The target is subunit F of the archaeal A1A0-type ATP synthase.

Target sequence: MRIIAIGSRVFVTSFQLAGVKGVKVESSAEALAEINKMGDTSDVGLVLLSDDIGKEIRTQLTTLRAKRPIPLIFELPSPGSKKEKVDYRALLKQILGV

Starting antibody Fv, numbered sequentially along each chain: VH: QVQLQESGPGLVKPSETLSLTCTVSGFPISSYEWHWVRQAPGKGLEWLGVIYKSGSPKYNTPFTSRLTISVDTSKNQFSLKLSSVTAADTAVYYCARVAQLTLDHWGQGTLVTVSS VL: EIVLTQSPDFQSVTPKEKVTITCRASQSVDDNLHWYQQKPDQSPKLLIKHASTLESGIPSRFSGSGSGTDFTLTINSLEAEDAATYYCQQDYGKSVTFGQGTKLEIK

Predicted complex (target, then binder):
């Protein structure tokens, strides 16, 4: 199973030390285009998506989830969306069950 | 409610720089993507470029060498500068917001005439 | 670059008639195709988003359909106030493009 993070530079960089591949995007349209390229035969099993992007493409994500069960798409808090710093390592461990 | 208002000179001389500002009210400018679109008299809509939430711009290819889009978050404004203008740059200039992948709010537009 | 080609360029129509406008994309945009109405001397107004979803406040006589490369805007019973220019727009890839526009006039 491969894991890809999609979001801003800060978001994807937060996962690089954990060995998660990042796809930096500037817009929600770019993020959707990257997700749409992923198919059932893709090596990608899990997408970590910045939630500011997820909010902008909610309808499209709902359609994709109904149409394609893989990759699983988890929406995580974007950097700076909360006053407290987001502990992305802890969130990733929860998702992975470790 | 979101409101967008373009401002700037309505007349610009050839070879000079066209400069416009869009003032945004109702939302912090850093929360959305902001676009410039123009329309020459009697013609269709032409996308000029965008400023992303990151502060990075992207320009339509024909304008890459002449166009600058920037943001001033303290004034809740974003701006367009188009250098080396000709009569072909005469148009109504619109600013617009993207939400849900659509240009859902537009300014009223401002006519800029390029003439001697 | 994704080119959007509308048809027709111009149509003169009688009130109460059904009007169909098409937009063809040079490559697939999935359902990331939107329709705008522009009345004379006004800014464009969003009508249909994501090929077929009616924007809030838009009359139900407007509808959209299609996916991939072929899209249709339909006005089921034309009203006089629908005289305007209509544009399709995509933001699927790396840049925004608009169709060239379809002007509707009332006979």
């Amino acid at each position: 199973m491969r894991i890809i993070a999609i979001g801003s530079r800060v978001f994807v960089t937060s996962f690089q030390l954990a060995g998660v591949k990042g796809v930096k995007v500037e817009s929600s349209a770019e993020a959707l285009a990257e997700i749409n390229k992923m198919g059932d035969t893709s090596d990608v099993g899990l997408v970590l998506l910045s939630d500011d992007i997820g909010k902008e493409i909610r309808t499209q994500l709902t359609t994709l989830r109904a149409k394609r069960p893989i990759p699983l798409i988890f929406e995580l808090p974007s950097p700076g969306s909360k006053k407290e710093k987001v502990d992305y390592r802890a969130l990733l461990k929860q998702i992975l069950g470790v | 409610q979101v409101q967008l208002q373009e401002s700037g000179p309505g007349l610009v001389k050839p070879s000079e720089t066209l400069s416009l500002t869009c003032t945004v009210s109702g939302f912090p400018i850093s929360s959305y993507e902001w676009h410039w679109v123009r329309q020459a008299p009697g013609k269709g809509l032409e996308w000029l470029g965008v400023i992303y939430k990151s502060g990075s711009p992207k320009y339509n290819t024909p304008f890459t060498s002449r166009l600058t889009i920037s943001v001033d978050t303290s004034k809740n404004q974003f701006s367009l500068k188009l250098s080396s203008v000709t009569a072909a740059d005469t148009a109504v200039y619109y600013c617009a917001r993207v939400a849900q992948l659509t240009l859902d709010h537009w300014g009223q537009g401002t006519l800029v005439t390029v003439s001697s | 670059e994704i080119v959007l080609t509308q048809s027709p360029d111009f149509q003169s129509v009688t009130p109460k008639e059904k009007v169909t406008i098409t937009c063809r994309a040079s490559q697939s945009v999935d359902d990331n195709l939107h329709w705008y109405q522009q009345k004379p001397d006004q800014s464009p107004k969003l009508l249909i988003k994501h090929a077929s979803t009616l924007e809030s406040g838009i009359p139900s006589r407007f509808s959209g359909s299609g996916s991939g490369t072929d899209f249709t805007l339909t006005i089921n019973s034309l009203e006089a106030e629908d005289a305007a220019t209509y544009y399709c727009q995509q933001d699927y890839g790396k840049s925004v493009t608009f169709g060239q526009g379809t002007k509707l006039e009332i006979k």

All structures and outcomes here were computed rather than measured, so they are plausible but untested predictions.

The first candidate carried heavy-chain Ser56His and Gln100Arg, and predicted affinity was essentially unchanged. In CDR-H2, His56 rested against and hydrogen-bonded to target Glu26, which serine had only grazed. In CDR-H3, Arg100 kept a backbone hydrogen bond to target Glu56, but lost glutamine's packing there and its bond to the backbone of target Lys55. Gain and loss may have cancelled. The starting design remained the incumbent.

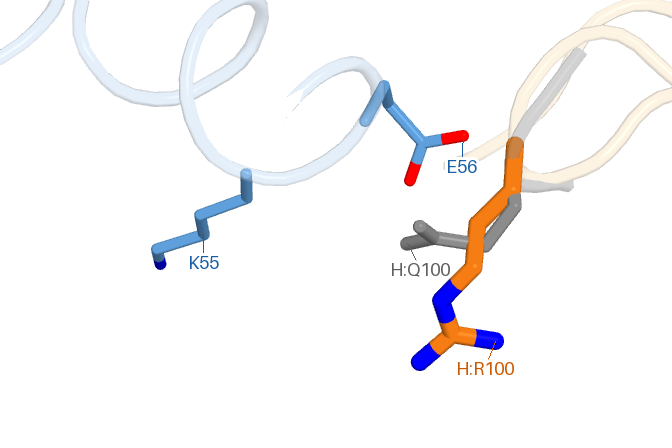
Heavy-chain Gln100Arg beside target Lys55 and Glu56, with the old side chain gray, the new one orange and target residues blue. Only one of the repeated predictions is pictured each time, with dashes for its possible hydrogen bonds; a bond that most other predictions lack is treated as absent in the text.

With light-chain Asp91Asn and Tyr92Asp, predicted affinity rose. Both CDR-L3 positions stayed peripheral: residue 91 still brushed target Ala29, while residue 92 went from skimming target Ala33 and Asn36 to skimming Ala29, Glu30 and Ala33. Heavy-chain Glu33 also lost its packing against target Ser27. These contacts did not explain the gain. The candidate became the incumbent.

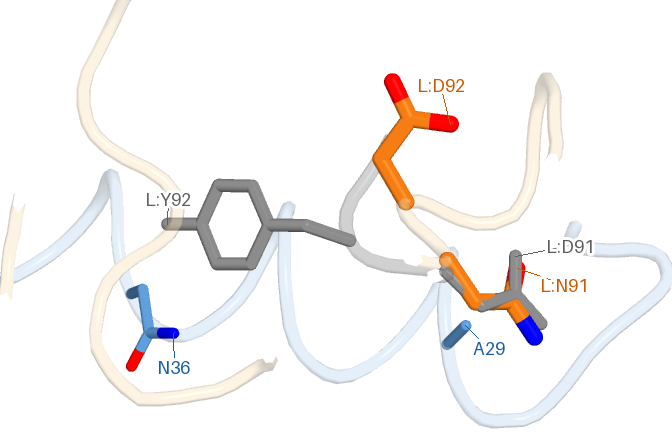
Light-chain Tyr92Asp and Asp91Asn near target Ala29 and Asn36.

Heavy-chain Ser31Arg and Tyr52Asp made predicted affinity fall sharply, and no reliable binding arrangement emerged. Ser31 in CDR-H1 had made no lasting contact, whereas Tyr52 in CDR-H2 had lain against the target loop residues Glu26 and Ser27. Trading that ring for a short acid beside a glutamate was the likelier cause.

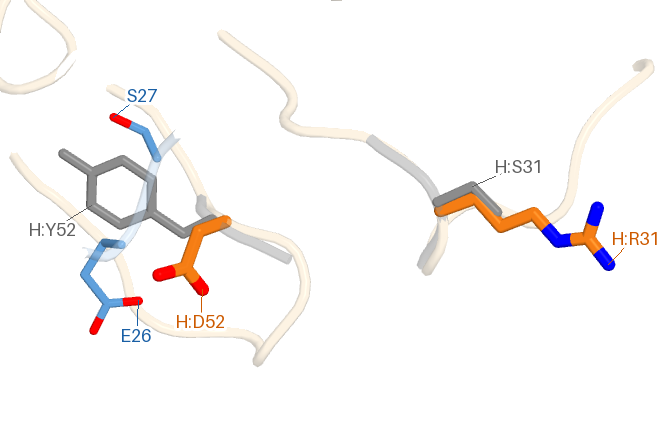
Heavy-chain Tyr52Asp and Ser31Arg, overlaid on the incumbent's pose, with target Glu26 and Ser27.

Predicted affinity fell steeply with heavy-chain Lys53Ser and light-chain Asp92Phe. Lys53 had lightly touched target Asp52, and light-chain Asp92 had bordered the target helix bearing Ala29. The complex could not be modelled confidently, so either a lost charge attraction or the added bulk might have been responsible.

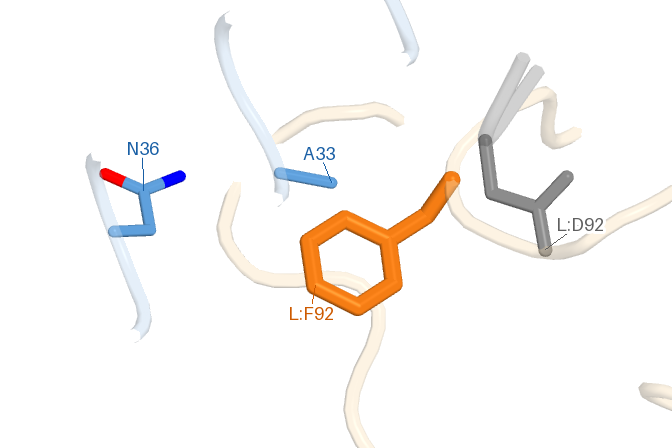
Light-chain Asp92Phe, overlaid on the incumbent's pose, with target Ala33 and Asn36.

Pairing heavy-chain Glu33Asn with Ser56Asn brought a large fall in predicted affinity and left the antibody's placement uncertain. Glu33 in CDR-H1 had only just reached target Ser27, as Ser56 had target Glu26. Such faint contacts offered little explanation.

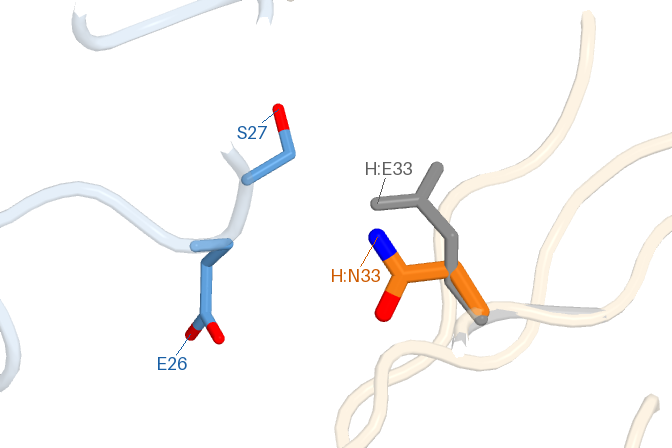
Heavy-chain Glu33Asn, superimposed on the incumbent's pose, near target Glu26 and Ser27.

For heavy-chain Ser56Gly with light-chain Gly93Ile, predicted affinity dropped far, with no dependable pose. Gly93 in CDR-L3 had sat close to target Ser27, Ala29 and Glu30. A branched side chain may not have fitted there, and the new glycine may have loosened CDR-H2.

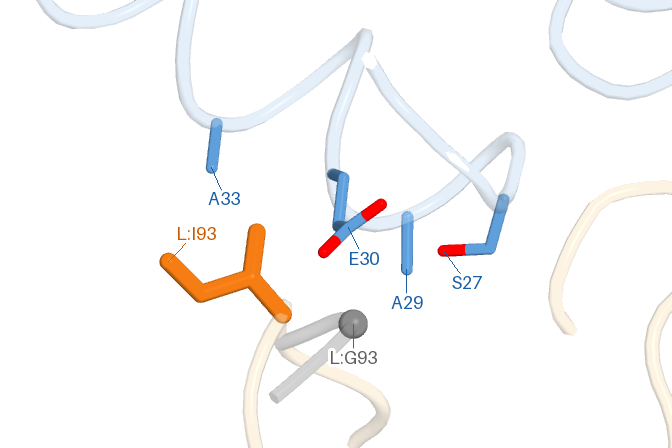
Light-chain Gly93Ile with target Ser27, Ala29, Glu30 and Ala33.

Heavy-chain Ser56Asn and Leu103Phe raised predicted affinity. Asn56 formed a hydrogen bond to target Glu26, plausibly because its amide reached farther than serine's hydroxyl, and heavy-chain Lys53 gained a salt bridge with target Asp52. Residue 103 in CDR-H3 had no persistent target contact before or after, though it could have acted indirectly. Both substitutions entered the incumbent. In hindsight, Glu33Asn became the stronger suspect in the earlier pairing with Ser56Asn.

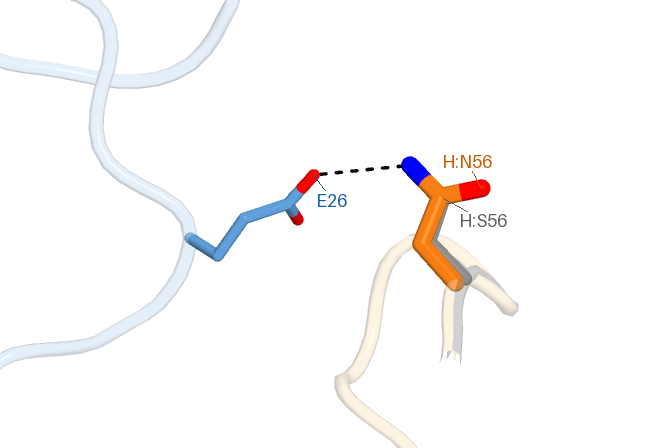
Heavy-chain Ser56Asn beside target Glu26.

When heavy-chain Tyr52Val was combined with light-chain Asp92Phe, predicted affinity fell heavily. Valine still met target Glu26 but no longer covered Ser27. Heavy-chain Ser54 and Asn56 lost their hydrogen bonds to Glu26, and heavy-chain Lys53 exchanged its salt bridge for a bond to the backbone of target Asp52, ending up near the like charge of target Lys55. New packing, by Phe92 against target Asn36 and heavy-chain Glu33 against target Ser27, did not compensate. The tyrosine may have held CDR-H2 in register, although Asp92Phe had also figured in an earlier fall.

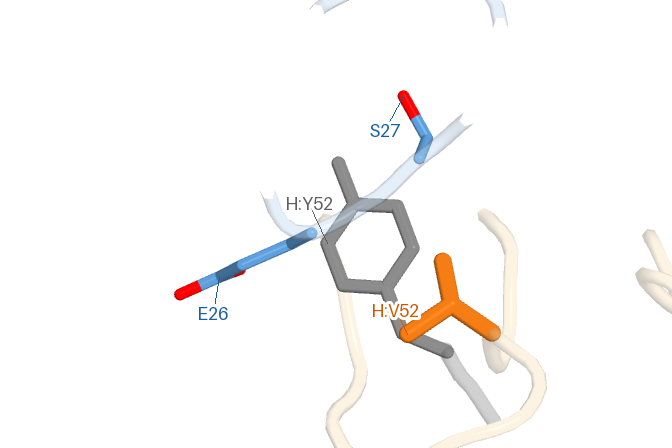
Heavy-chain Tyr52Val beside target Glu26 and Ser27.

Heavy-chain Tyr52Asn and Gln100Lys sent predicted affinity far down, and no convincing complex was found. A small amide probably could not replace the ring against target Glu26 and Ser27. Gln100 had contacted target Glu56, and putting an opposite charge there did not rescue the pair.

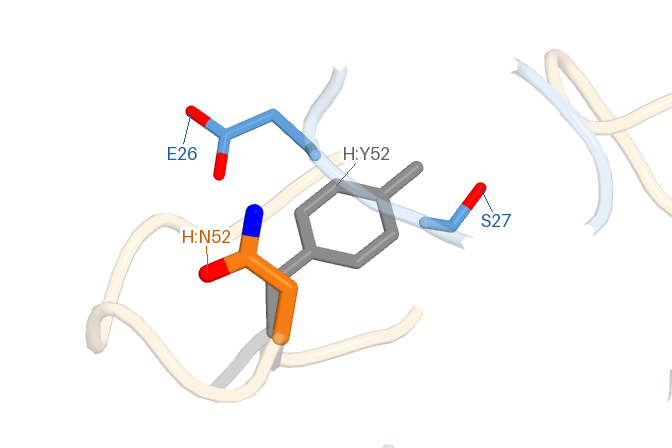
Heavy-chain Tyr52Asn, overlaid on the incumbent's pose, with target Glu26 and Ser27.

With heavy-chain Tyr52Arg and Asn56Ile, predicted affinity fell greatly and the binding mode was unresolved. Arginine could in principle pair with target Glu26, but the candidate gave up both the ring and the amide that had engaged that residue.

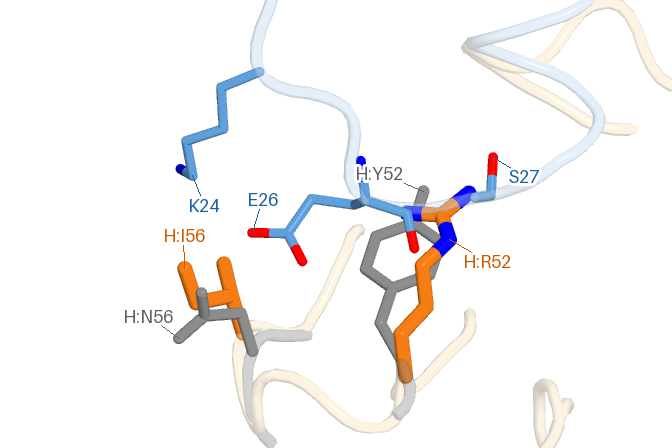
Heavy-chain Tyr52Arg and Asn56Ile, placed on the incumbent's pose, with target Lys24, Glu26 and Ser27.

A steep fall in predicted affinity followed heavy-chain Asn56Ile and light-chain Gly93Glu. No trustworthy pose was available, but isoleucine's side chain could not have kept the hydrogen bond to target Glu26, and the new glutamate may have been crowded or repelled by target Glu30.

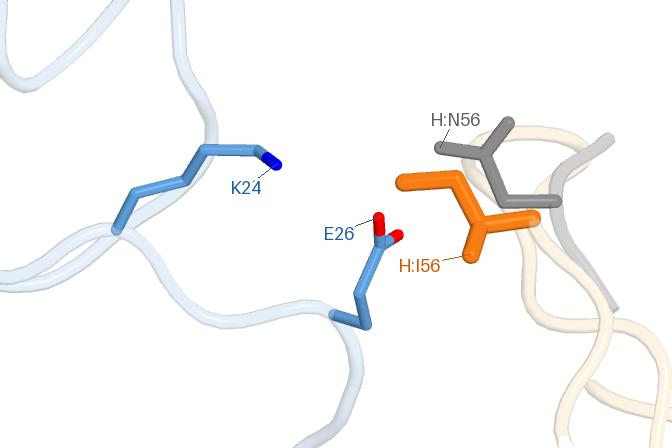
Heavy-chain Asn56Ile, overlaid on the incumbent's pose, with target Lys24 and Glu26.

Heavy-chain Tyr52Thr and Gln100Arg lowered predicted affinity sharply, leaving the complex ill-defined. Arg100 had been tolerated in the first candidate, so suspicion fell mainly on threonine, which was probably too small to span target Glu26 and Ser27.

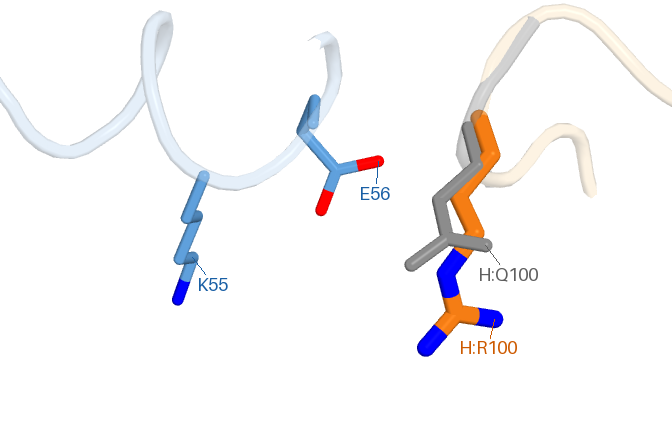
Heavy-chain Gln100Arg, superimposed on the incumbent's pose, near target Lys55 and Glu56.

Predicted affinity plunged with heavy-chain Lys53Asn and Gln100Phe, and the antibody could not be placed reliably. Asparagine removed the charge that had paired with target Asp52, while phenylalanine put a nonpolar ring where glutamine had met target Glu56. Either may have suited this acidic patch poorly.

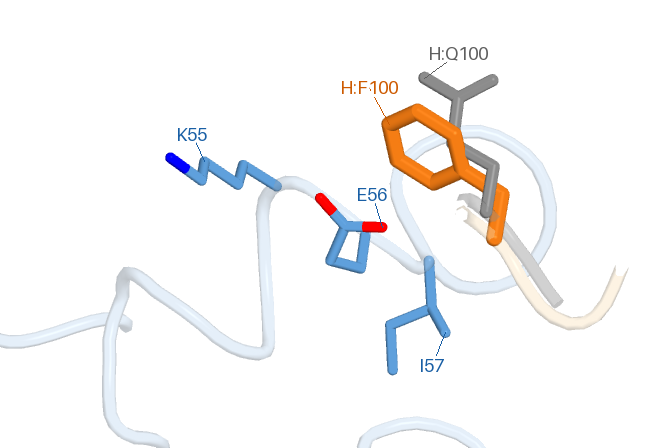
Heavy-chain Gln100Phe, overlaid on the incumbent's pose, with target Lys55, Glu56 and Ile57.

Heavy-chain Ala99Gly and light-chain Asp30Glu left predicted affinity about level. Residue 99 in CDR-H3 grazed target Glu56 either way. In CDR-L1, the longer acid lay against target Asn36 instead of hydrogen-bonding to it, and light-chain His50 gained packing against target Gln60. The exchange appeared even, and the incumbent stayed.

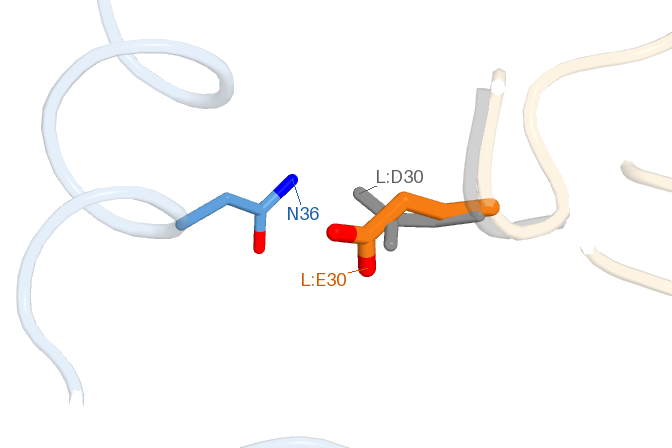
Light-chain Asp30Glu beside target Asn36.

Under heavy-chain Asn56Lys and Gln100Asp, predicted affinity fell a long way. Lys56 touched target Glu26 without the former hydrogen bond and approached the positive target Lys24. Asp100 lost the backbone bond and packing to target Glu56, keeping only glancing contacts along that helix. Heavy-chain Lys53 also lost its salt bridge, and heavy-chain Leu101 its packing against target Ser28. Like-charge repulsion at both substituted sites was a reasonable reading.

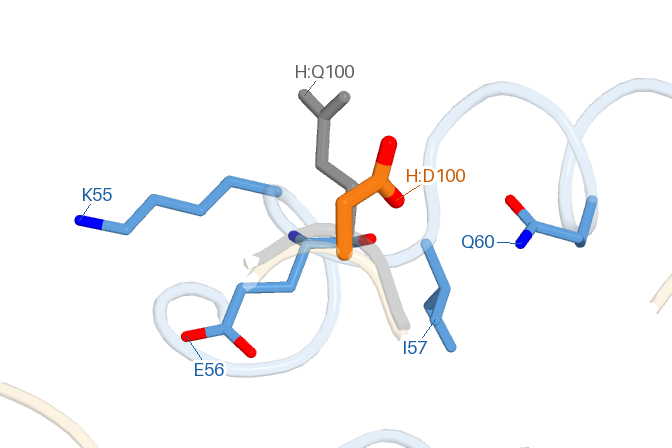
Heavy-chain Gln100Asp with target Lys55, Glu56, Ile57 and Gln60.

Predicted affinity held roughly steady with light-chain Asp31Asn and His50Gln. Residue 31 in CDR-L1 gave up a marginal contact with target Gln60. In CDR-L2, Gln50 preserved histidine's hydrogen bond to Gln60 and added packing, suggesting that either polar side chain could serve. Neither substitution was kept.

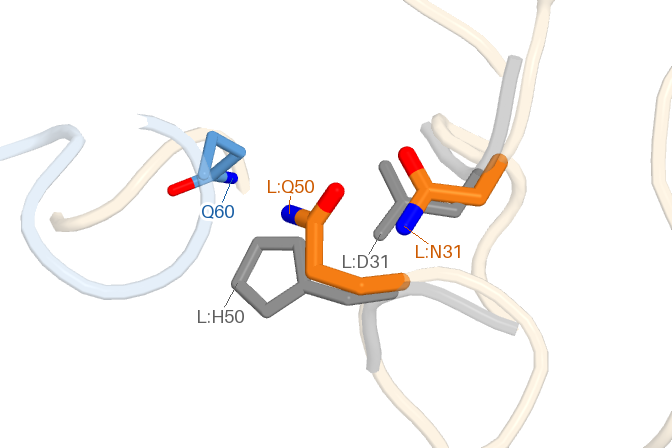
Light-chain His50Gln and Asp31Asn near target Gln60.

With light-chain Asp30Tyr and Asn32Ser, predicted affinity rose. Where aspartate had hydrogen-bonded to target Asn36, Tyr30 lay along Asn36 and Asp40, a helical turn apart, and hydrogen-bonded to Asp40. Ser32 still skimmed target Leu32 and Asn36 but no longer Gln60. Light-chain His50 and Lys94 gained packing against target Gln60 and Glu30, respectively. Heavy-chain Lys53 moved its salt bridge from target Asp52 to Glu56, to which heavy-chain Gln100 lost its backbone bond. Tyrosine's reach and the removal of an acid near Asp40 may have helped, though the contribution of Ser32 could not be separated. Both substitutions were carried forward.

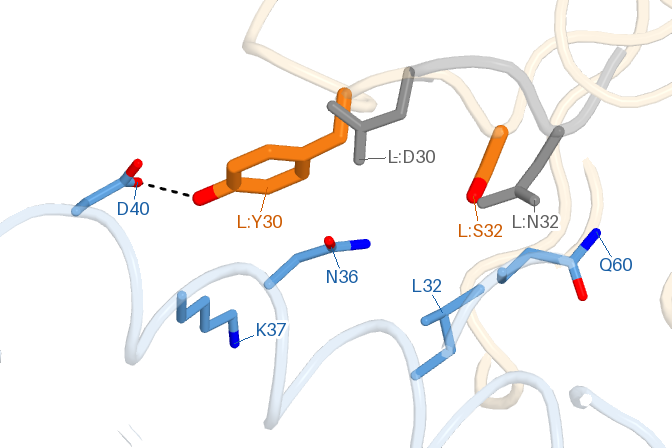
Light-chain Asp30Tyr and Asn32Ser with target Leu32, Asn36, Lys37, Asp40 and Gln60.

That candidate ranked best overall, with predicted affinity far above the start and a confidently modelled interface. It carried heavy-chain Ser56Asn and Leu103Phe, and light-chain Asp30Tyr, Asn32Ser, Asp91Asn and Tyr92Asp.

Final sequence: VH: QVQLQESGPGLVKPSETLSLTCTVSGFPISSYEWHWVRQAPGKGLEWLGVIYKSGNPKYNTPFTSRLTISVDTSKNQFSLKLSSVTAADTAVYYCARVAQLTFDHWGQGTLVTVSS VL: EIVLTQSPDFQSVTPKEKVTITCRASQSVYDSLHWYQQKPDQSPKLLIKHASTLESGIPSRFSGSGSGTDFTLTINSLEAEDAATYYCQQNDGKSVTFGQGTKLEIK

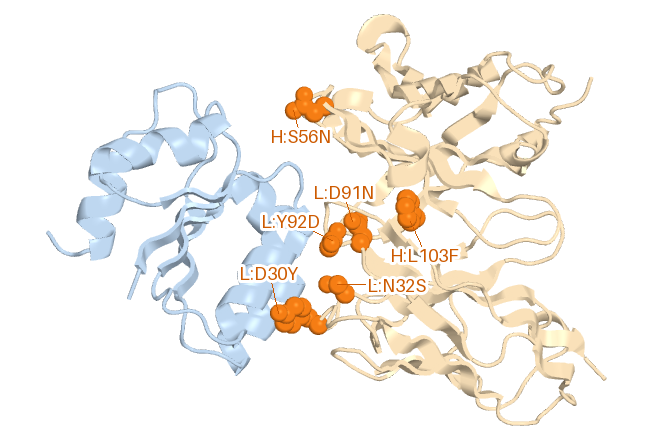
The whole final complex, with the target pale blue, the antibody pale orange and side chains that differ from the start as orange spheres.

Against this target, the predictions favored a CDR-H2 gathered around the target's Glu26 and Ser27: tyrosine at heavy-chain 52 for packing, and neutral hydrogen-bond donors at heavy-chain 54 and 56. Heavy-chain Leu101 supplied nonpolar contact with target Ser28, Ala29 and Ile57, though it was never varied. Lysines at heavy-chain 53 and light-chain 94 formed salt bridges with target Glu56 and Glu30, respectively. The favored light chain also had tyrosine at 30, alongside Ser32, reaching target Asn36 and Asp40, and histidine or glutamine at 50 to bond with target Gln60.

Because substitutions came in pairs, what to avoid was less certain for any one position. The predictions disfavored every candidate that replaced heavy-chain Tyr52 or Lys53, put glycine, isoleucine or lysine at heavy-chain 56, or put aspartate or phenylalanine at heavy-chain 100. They also argued for keeping heavy-chain Glu33, keeping phenylalanine out of light-chain 92, and leaving light-chain 93 as glycine.